Nanobody swaps against a Shewanella DUF1488 protein

The target was the DUF1488 domain-containing protein from Shewanella.

Target sequence: MNQAIQFDNELTIIDNSVRFNAQQQGQVLVCVVSFADLQALNQQLNYANEVVSSENALQVFESLRFDIEELAEQQILDEQVNGQGEVHISA

Starting nanobody (VHH), numbered sequentially rather than by an antibody scheme: QVQLQESGGGLVQAGGSLRLSCAASGSIIRRYHVGWYRQAPGKQRELVAVIGGDLPNYADSVKGRFTISRDNAKNTVYLQMDSLRPEDTAVYYCNALRIVRPDDNYWGQGTQVTVSS

Predicted structure:
């Protein structure tokens, strides 16, 4: 498998989730992380207990960006993509 | 493997300032949640400040007095400590961690900060 996966910086909020794109060999994959999963990841830091909502989701995502991108990369390499071409990232 | 080297501690009078540095080698520190913790004699270690991405978080006891920042070119995180109080006296430790890699949790050796009245 090609391990050269690139992530776009642009984020959108849809359906209580943050969406962003990954590219693998020119193919675009849509990555999705729900607010609930962002909150669960954030809580693993032991000092971050904020409830995640549309008001803070992008800020929380940016603080966790490298952790989230690593999770997404692993799922893409493991071919864990749903029937709609989406990568759903869970904590 | 990440190695962390703290510096900048010392003796300072109350009301003074110090800047602590945490220089990292072996990996790019920007990818980590980097924090400063402190431990006074007979007390539990407590969080002082942490930065993940560009988002800082502070303990209530230091808000408005301490500022955490990162210099990516120098692979270094700083803690600017202003308006120091005797209660800030402690050994200060740098920590770097990644949530998704439990083995990526690194500590420095600590630097003493002593604030005299």
């Amino acid at each position: 498998m090609n391990q050269a996966i690139q992530f776009d910086n642009e984020l959108t909020i849809i359906d209580n989730s943050v969406r962003f794109n990954a590219q693998q060999q020119g193919q675009v994959l849509v990555c999705v992380v729900s607010f609930a999963d962002l909150q669960a990841l954030n809580q693993q830091l032991n000092y971050a207990n904020e409830v995640v909502s549309s008001e803070n989701a992008l800020q929380v995502f940016e603080s966790l960006r490298f952790d989230i991108e690593e999770l997404a990369e692993q799922q893409i390499l493991d071919e864990q993509v749903n029937g709609q071409g989406e990568v759903h990232i869970s904590a | 493997q990440v190695q962390l080297q703290e510096s900048g501690g010392g003796l300072v009078q109350a009301g003074g300032s110090l800047r602590l540095s945490c220089a990292a080698s072996g990996s790019i520190i920007r990818r980590y949640h980097v924090g400063w913790y402190r431990q006074a004699p007979g007390k539990q270690r407590e969080l002082v400040a942490v930065i993940g991405g560009d988002l800082p978080n502070y303990a209530d006891s230091v808000k408005g007095r301490f500022t955490i920042s990162r210099d990516n070119a120098k692979n270094t995180v700083y803690l600017q400590m202003d308006s120091l109080r005797p209660e800030d006296t402690a050994v200060y430790y740098c920590n770097a961690l990644r949530i998704v890699r439990p083995d990526d949790n690194y500590w420095g050796q600590g630097t003493q900060v002593t604030v005299s009245s």

All structures and outcomes here were predicted by a structural model, and none was verified by experiment.

The first variant carried the binder swaps p.His33Met, p.Leu55Ser, p.Ile99Arg and p.Val100Ile. In CDR1, His33 had rested on target Leu45 and hydrogen-bonded to target Asp67, while Leu55 in CDR2 lay against target Gln59 and Ser63. In CDR3, Ile99 had touched target Leu41, Gln44, Leu45 and Asp67, and Val100 target Asp67, Glu70 and Leu71. By the model, this variant was far less likely to bind than the start, which remained the working design. It had no reliable pose, perhaps partly because a charged arginine suited the target's leucines poorly.

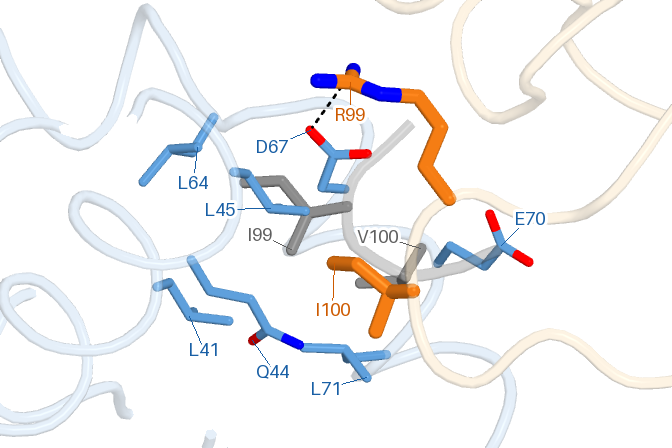
Swaps p.Ile99Arg and p.Val100Ile near target Leu45, Asp67 and Leu71, with old side chains gray, new ones orange and target residues blue. The close-ups each come from a single predicted structure, whose polar contacts are dashed; a bond that most other predictions lack is treated as absent in the text.

The second variant combined p.His33Met, p.Ile99Arg and p.Val100Ile with p.Arg31Lys, replacing a CDR1 arginine that had leaned on target Phe66. It came out far less likely to bind, and the model could not place it with confidence. Binder Leu55 was intact here, so such a drop did not require its loss.

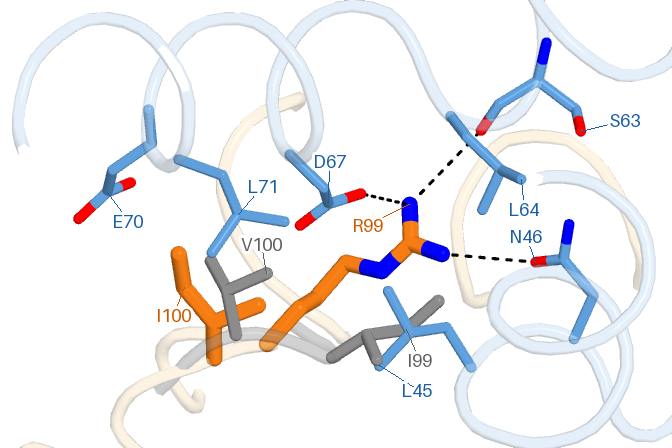
Swaps p.Ile99Arg and p.Val100Ile with target Leu45, Asn46, Asp67 and Glu70.

Next, p.His33Gln, p.Leu55Asn, p.Ile99His and p.Val100His changed the residues facing target Leu45, Ser63, Asp67 and Leu71. The model rated binding far less likely and found no dependable pose. Making the aliphatic side chains polar may have removed useful hydrophobic packing.

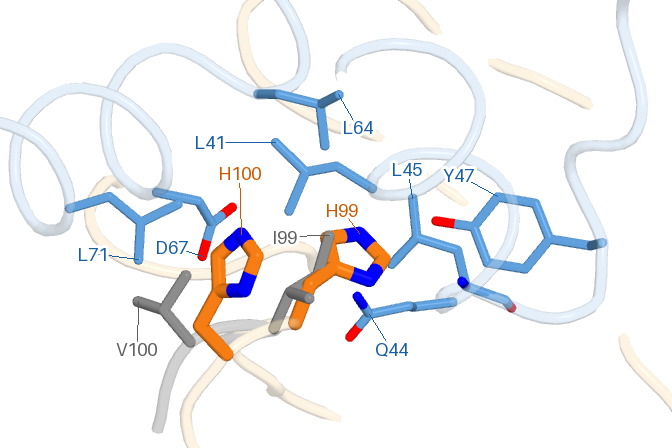
Swaps p.Ile99His and p.Val100His, laid onto the earlier pose, with target Leu45, Asp67 and Leu71.

Another variant joined p.Arg30Ile, p.Arg31Phe, p.His33Val and p.Leu97Met. Both arginines had lain against target Phe66, His33 had bonded to target Asp67, and Leu97 in CDR3 had only grazed target Leu45. Binding was predicted to be far less likely. No clear pose emerged, but losing positive charge and a hydrogen-bonding ring plausibly hurt against this acidic surface.

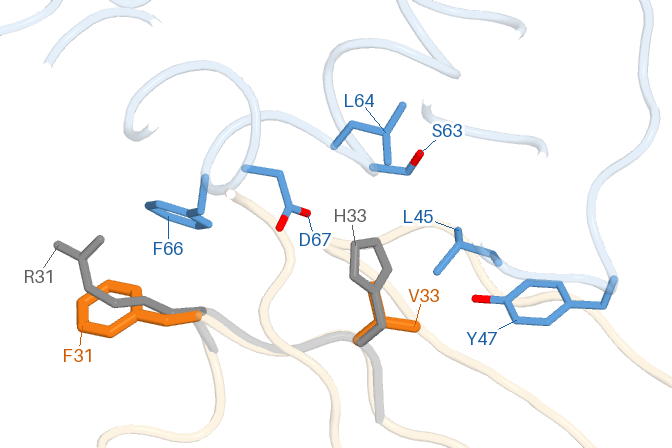
Swaps p.Arg31Phe and p.His33Val, laid onto the earlier pose, with target Leu45, Phe66 and Asp67.

The pair p.Gly52Gln and p.Ile99Trp replaced a CDR2 glycine that had brushed target Ser63 and the isoleucine seated on target Leu41, Gln44, Leu45 and Asp67. This variant was less likely to bind, by the model. Gln52 hydrogen-bonded to target Asn42 and Ser63, but Trp99 packed only against target Leu45, keeping its backbone bond to target Asp67. Binder Arg98 also lost its salt bridge to that aspartate, and these losses may have outweighed the new bonds.

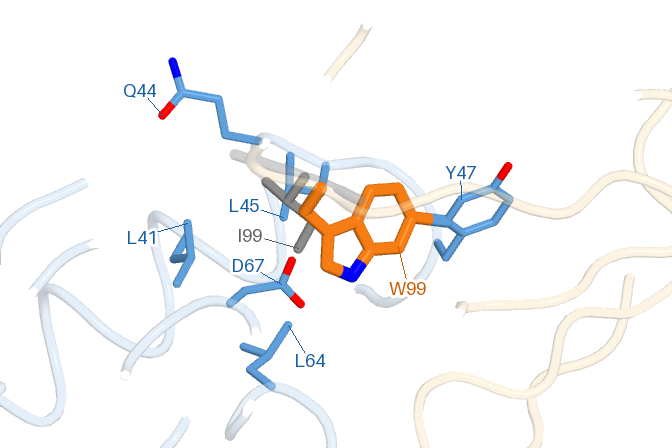
Swap p.Ile99Trp with target Leu41, Gln44, Leu45 and Asp67.

With p.Arg30Val and p.Gly52Leu, the changes fell on an arginine touching target Phe66 and the glycine near target Ser63. The model judged the result less likely to bind. Leu52 settled against that serine, but Val30 hardly reached target Phe66, and binder Arg98 again lost its bridge to target Asp67. Bulk at position 52 may have nudged the binder out of position.

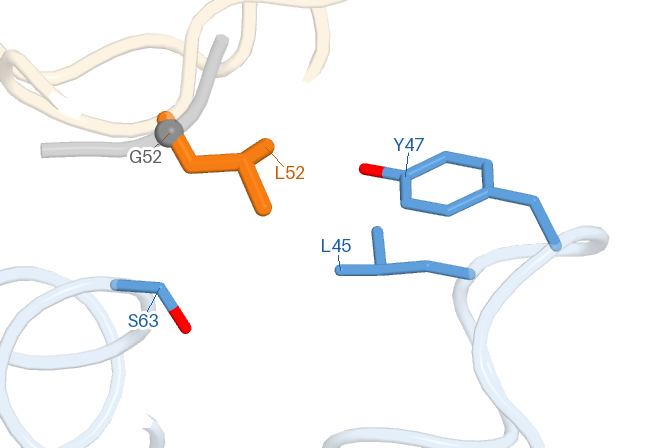
Swap p.Gly52Leu with target Leu45, Tyr47 and Ser63.

The next variant held p.Arg31Met, p.Gly52Thr, p.Arg98Ala and p.Arg101Lys. Arg31 and Gly52 had faced target Phe66 and Ser63, respectively. In CDR3, Arg98 had formed salt bridges with target Asp67 and Glu70 and bonded to the backbone of target Phe66, while Arg101 paired with target Glu70. The variant was far less likely to bind in the model, and its placement was uncertain. Removing arginines from beside the acidic helix was a plausible cause.

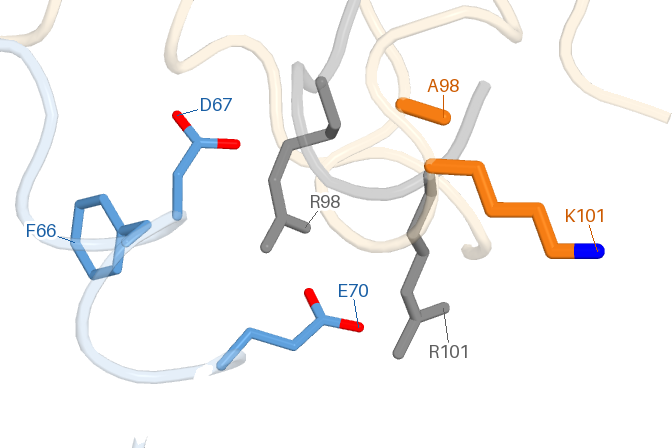
Swaps p.Arg98Ala and p.Arg101Lys, laid onto the earlier pose, with target Phe66, Asp67 and Glu70.

Then p.Gly52Leu was paired with p.Leu97Met, at residues that had only skimmed target Ser63 and Leu45. The prediction made binding less likely. Leu52 met target Ser63 and Leu64, Met97 had no lasting contact, and binder Arg98 lost its links to target Phe66 and Asp67. The repeated disturbance of Arg98 suggested that a side chain at 52 carried a cost elsewhere in the interface.

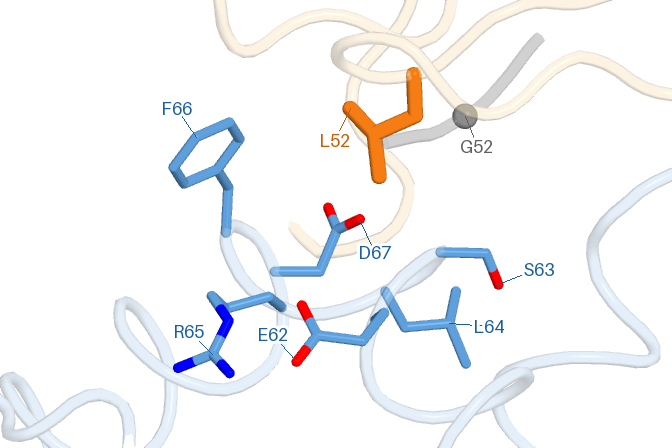
Swap p.Gly52Leu with target Ser63, Leu64, Phe66 and Asp67.

The swaps p.Asp54Thr in CDR2 and p.Asp103Glu in CDR3 replaced aspartates that had made no consistent contact with the target. By the model, this variant was far more likely to bind, and it became the working design, carrying both swaps forward. Thr54 hydrogen-bonded to target Glu62, including backbone to backbone, while Glu103 still had no stable partner.

The pose also shifted. Binder His33 gained hydrogen bonds to target Asn46 and the backbone of target Leu45, and packed against target Asp67. Binder Arg30 and Arg31 came off target Phe66, and binder Val50 left target Tyr47. Removing a negative charge near target Glu62 probably let CDR2 approach more closely, although neither swap was tested alone.

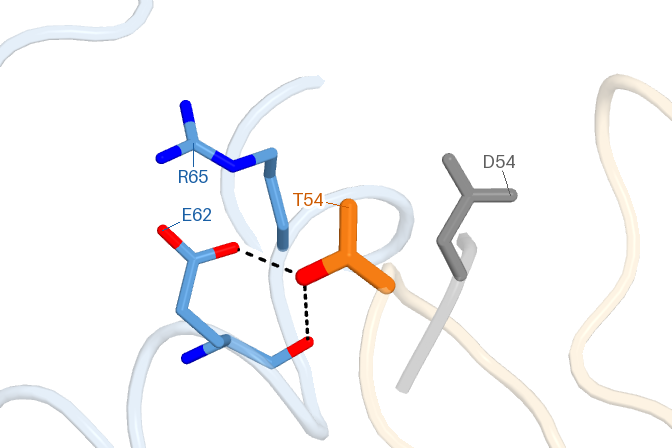
Swap p.Asp54Thr, with the old binder laid onto the new pose, beside target Glu62 and Arg65.

On this working design came p.Arg31Asn, p.Gly52His, p.Thr54Asn and p.Leu55Tyr. In the shifted pose, Arg31 had formed salt bridges with target Glu70 and Glu73. Gly52 had bonded backbone to backbone with target Phe66, as had Thr54 and Leu55 with target Glu62. The model found the variant far less likely to bind. Asn31 and His52 touched target Phe66, and Tyr55 covered target Gln59, Glu62 and Ser63, but Asn54 lost contact. Those salt bridges and backbone bonds disappeared, along with the recent gains of binder His33. Some starting contacts returned, suggesting that a bulkier CDR2 had pushed the binder back toward its earlier seat.

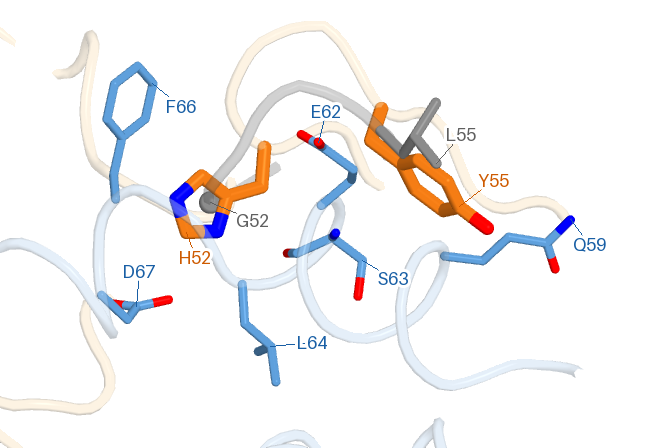
Swaps p.Gly52His and p.Leu55Tyr with target Gln59, Glu62, Ser63 and Phe66.

The pair p.Gly52Asn and p.Ile99Ser altered the glycine bonded to target Phe66 and the isoleucine now resting on target Leu45, Asp67 and Leu71. Binding became far less likely, according to the model, with no trustworthy pose. Asparagine may have crowded the close backbone approach, while serine offered the leucines little nonpolar surface.

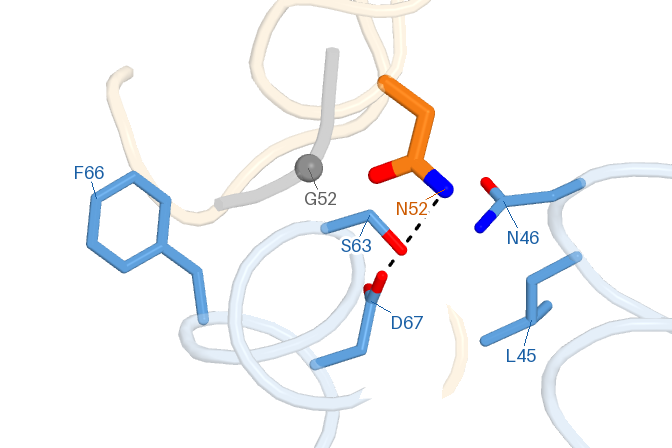
Swap p.Gly52Asn with target Ser63, Phe66 and Asp67.

Another variant brought together p.Val50Asp, p.Gly52Asp, p.Gly53Lys and p.Val100Gly. Val50 had touched target Asn46, the glycines had lain along the target helix near Phe66, and Val100 had met target Glu70 and Leu71. It was modelled as far less likely to bind and had no settled placement. New carboxylates near an acidic helix, crowding in CDR2 and lost CDR3 packing could each have contributed.

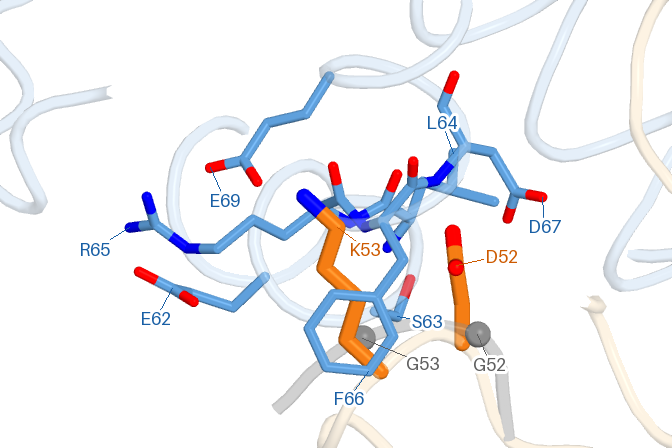
Swaps p.Gly53Lys and p.Gly52Asp, laid onto the earlier pose, with target Glu62, Arg65, Phe66 and Asp67.

The swaps p.Gly53Ile and p.Val100Tyr enlarged a glycine lightly touching target Glu62, Ser63, Arg65 and Phe66, and the valine on target Glu70 and Leu71. The model put this variant as far less likely to bind. Without a reliable pose the cause stayed unclear, though a branched side chain at 53 may not have fitted against the helix.

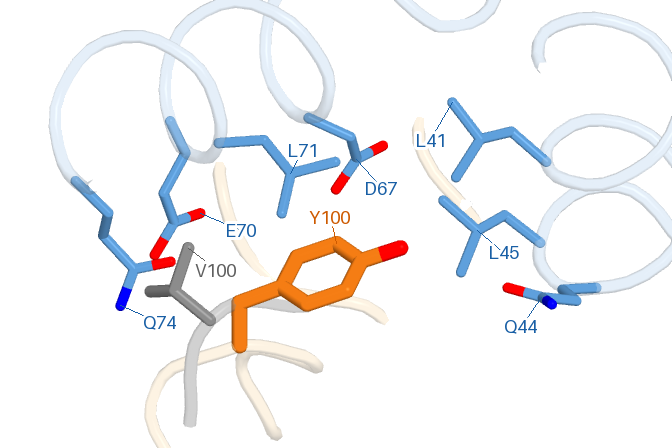
Swap p.Val100Tyr with target Asp67, Glu70, Leu71 and Gln74.

Next came p.Tyr32Trp in CDR1 with p.Val100Phe, p.Arg101Asn and p.Asp104Ile in CDR3. Of the old residues, only Val100 had kept regular contact in the working design, against target Glu70 and Leu71. The variant was more likely to bind, by the model, and all four swaps entered the working design. Phe100 lay against target Glu70 and Gln74, while the other new residues made no persistent contact. Elsewhere, binder Arg31 returned to target Phe66, and binder Asn57 gained hydrogen bonds to target Asn46 and Ser63. The phenyl ring may have covered the aliphatic stems of its neighbors well, but indirect effects of the other swaps could not be excluded.

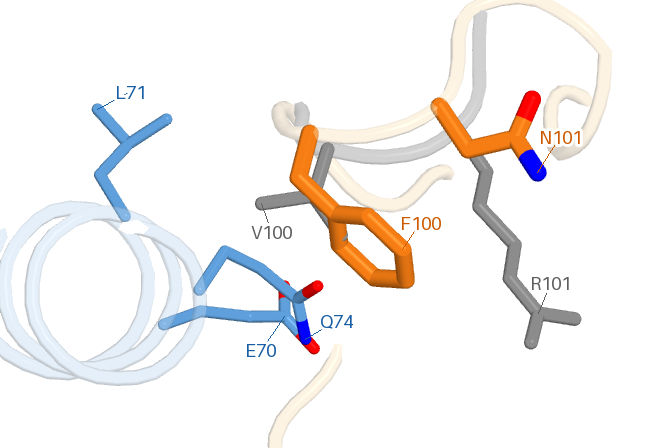
Swaps p.Val100Phe and p.Arg101Asn with target Glu70, Leu71 and Gln74.

That design then received p.His33Tyr, p.Thr54Tyr, p.Leu55Arg and p.Arg98Phe. His33 had hydrogen-bonded to target Leu45, Asn46 and Asp67, Thr54 and Leu55 had held target Glu62, and Arg98 had paired with target Glu70. Predicted binding was far less likely, and no firm pose was found. Large aromatic rings probably could not reproduce these closely spaced polar contacts.

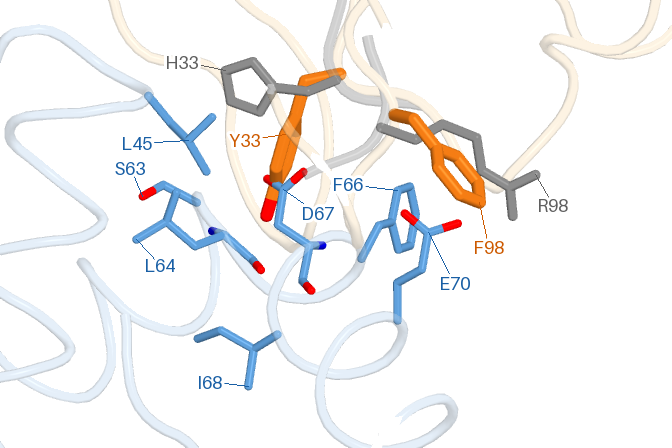
Swaps p.His33Tyr and p.Arg98Phe, laid onto the earlier pose, with target Leu45, Asp67 and Glu70.

The pair p.His33Ser and p.Asn57His changed residues that had shared target Asn46 as a hydrogen-bond partner, with Asn57 in CDR2 also reaching target Ser63. The model considered it far less likely to bind and left its position in doubt. Serine was perhaps too short to span target Asn46 and Asp67, and histidine may have fitted poorly at 57.

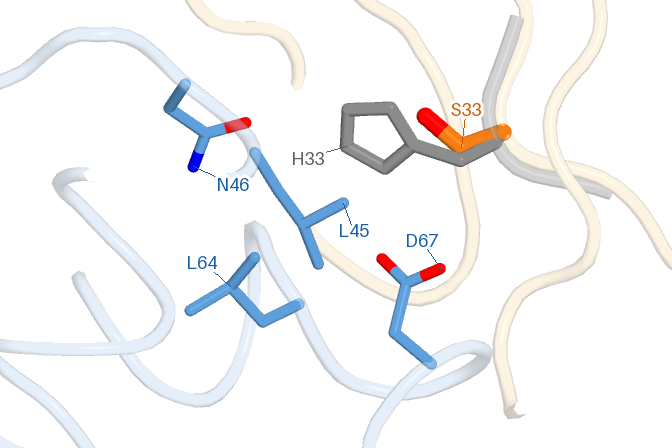
Swap p.His33Ser, laid onto the earlier pose, with target Leu45, Asn46 and Asp67.

A further variant carried p.His33Met, p.Leu55Ser, p.Asn57Tyr and p.Phe100Thr. His33 and Asn57 had bonded to target Asn46, Leu55 had covered target Gln59, Glu62 and Ser63, and Phe100 had lain on target Glu70 and Gln74. It was computed to be far less likely to bind, with no convincing pose. Hydrogen bonding and packing were probably both weakened.

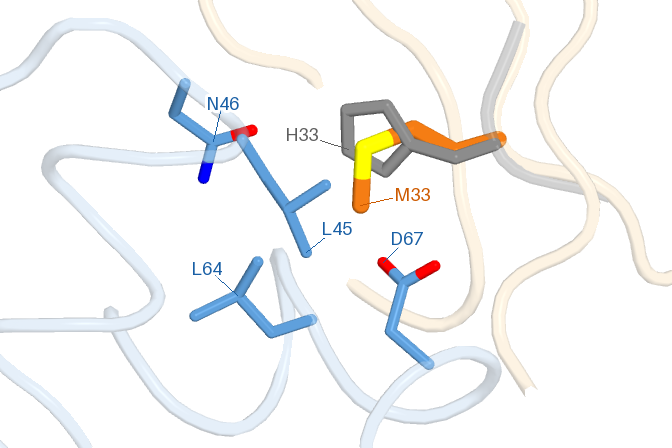
Swap p.His33Met, laid onto the earlier pose, with target Leu45, Asn46 and Asp67.

The swaps p.His33Met and p.Leu55Ser were also tried as a pair, replacing the histidine between target Asn46 and Asp67 and the leucine over target Glu62. These sufficed to make binding far less likely in the model, which again gave no dependable pose. Methionine's inability to make the ring's hydrogen bonds was a likely reason, though the smaller serine may have shared the blame.

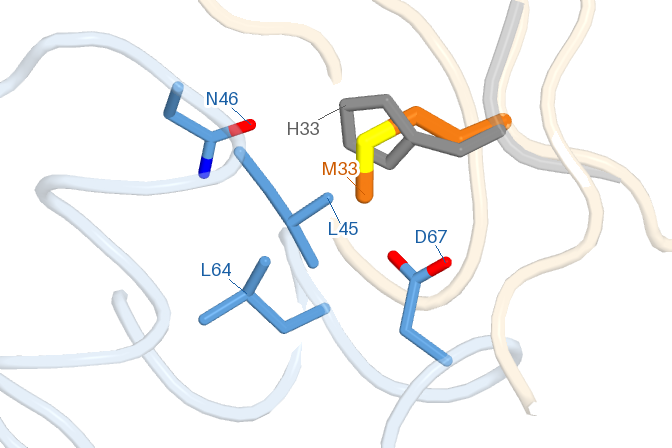
Swap p.His33Met, laid onto the earlier pose, with target Leu45, Asn46, Leu64 and Asp67.

The best design overall carried p.Tyr32Trp, p.Asp54Thr, p.Val100Phe, p.Arg101Asn, p.Asp103Glu and p.Asp104Ile. By the model, it was far more likely to bind than the start, and its interface was predicted with confidence.

Final sequence: QVQLQESGGGLVQAGGSLRLSCAASGSIIRRWHVGWYRQAPGKQRELVAVIGGTLPNYADSVKGRFTISRDNAKNTVYLQMDSLRPEDTAVYYCNALRIFNPEINYWGQGTQVTVSS

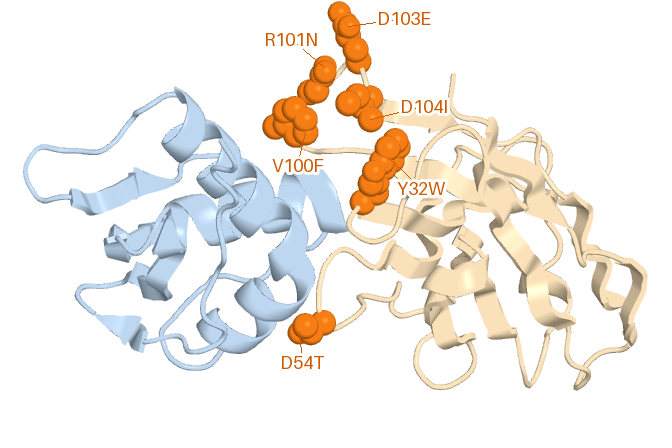
The whole final complex, with the target pale blue, the binder pale orange and side chains that differ from the start as orange spheres.

Against this target, the predictions favored a CDR2 lying close enough to bond with the backbone of target Glu62 and Phe66. That meant glycines at binder positions 52 and 53, a neutral threonine at 54 and leucine at 55. They also favored binder His33 and Asn57 for hydrogen bonding around target Asn46, Ser63 and Asp67, and arginines at 31 and 98 opposite target Glu69 and Glu70. The preferred packing came from an aliphatic Ile99 on target Leu45 and Leu71, Phe100 on target Glu70 and Gln74, Val50 on target Asn46, and the binder's framework Tyr37 and Leu47 on target Tyr47.

The predictions disfavored variants that added side chains at binder positions 52 or 53, put acidic residues in CDR2, replaced His33, Asn57 or Arg98, or made Leu55 or Ile99 polar, charged or much larger. Because every variant combined swaps, these preferences were inferred from recurring patterns and modelled contacts rather than isolated one position at a time.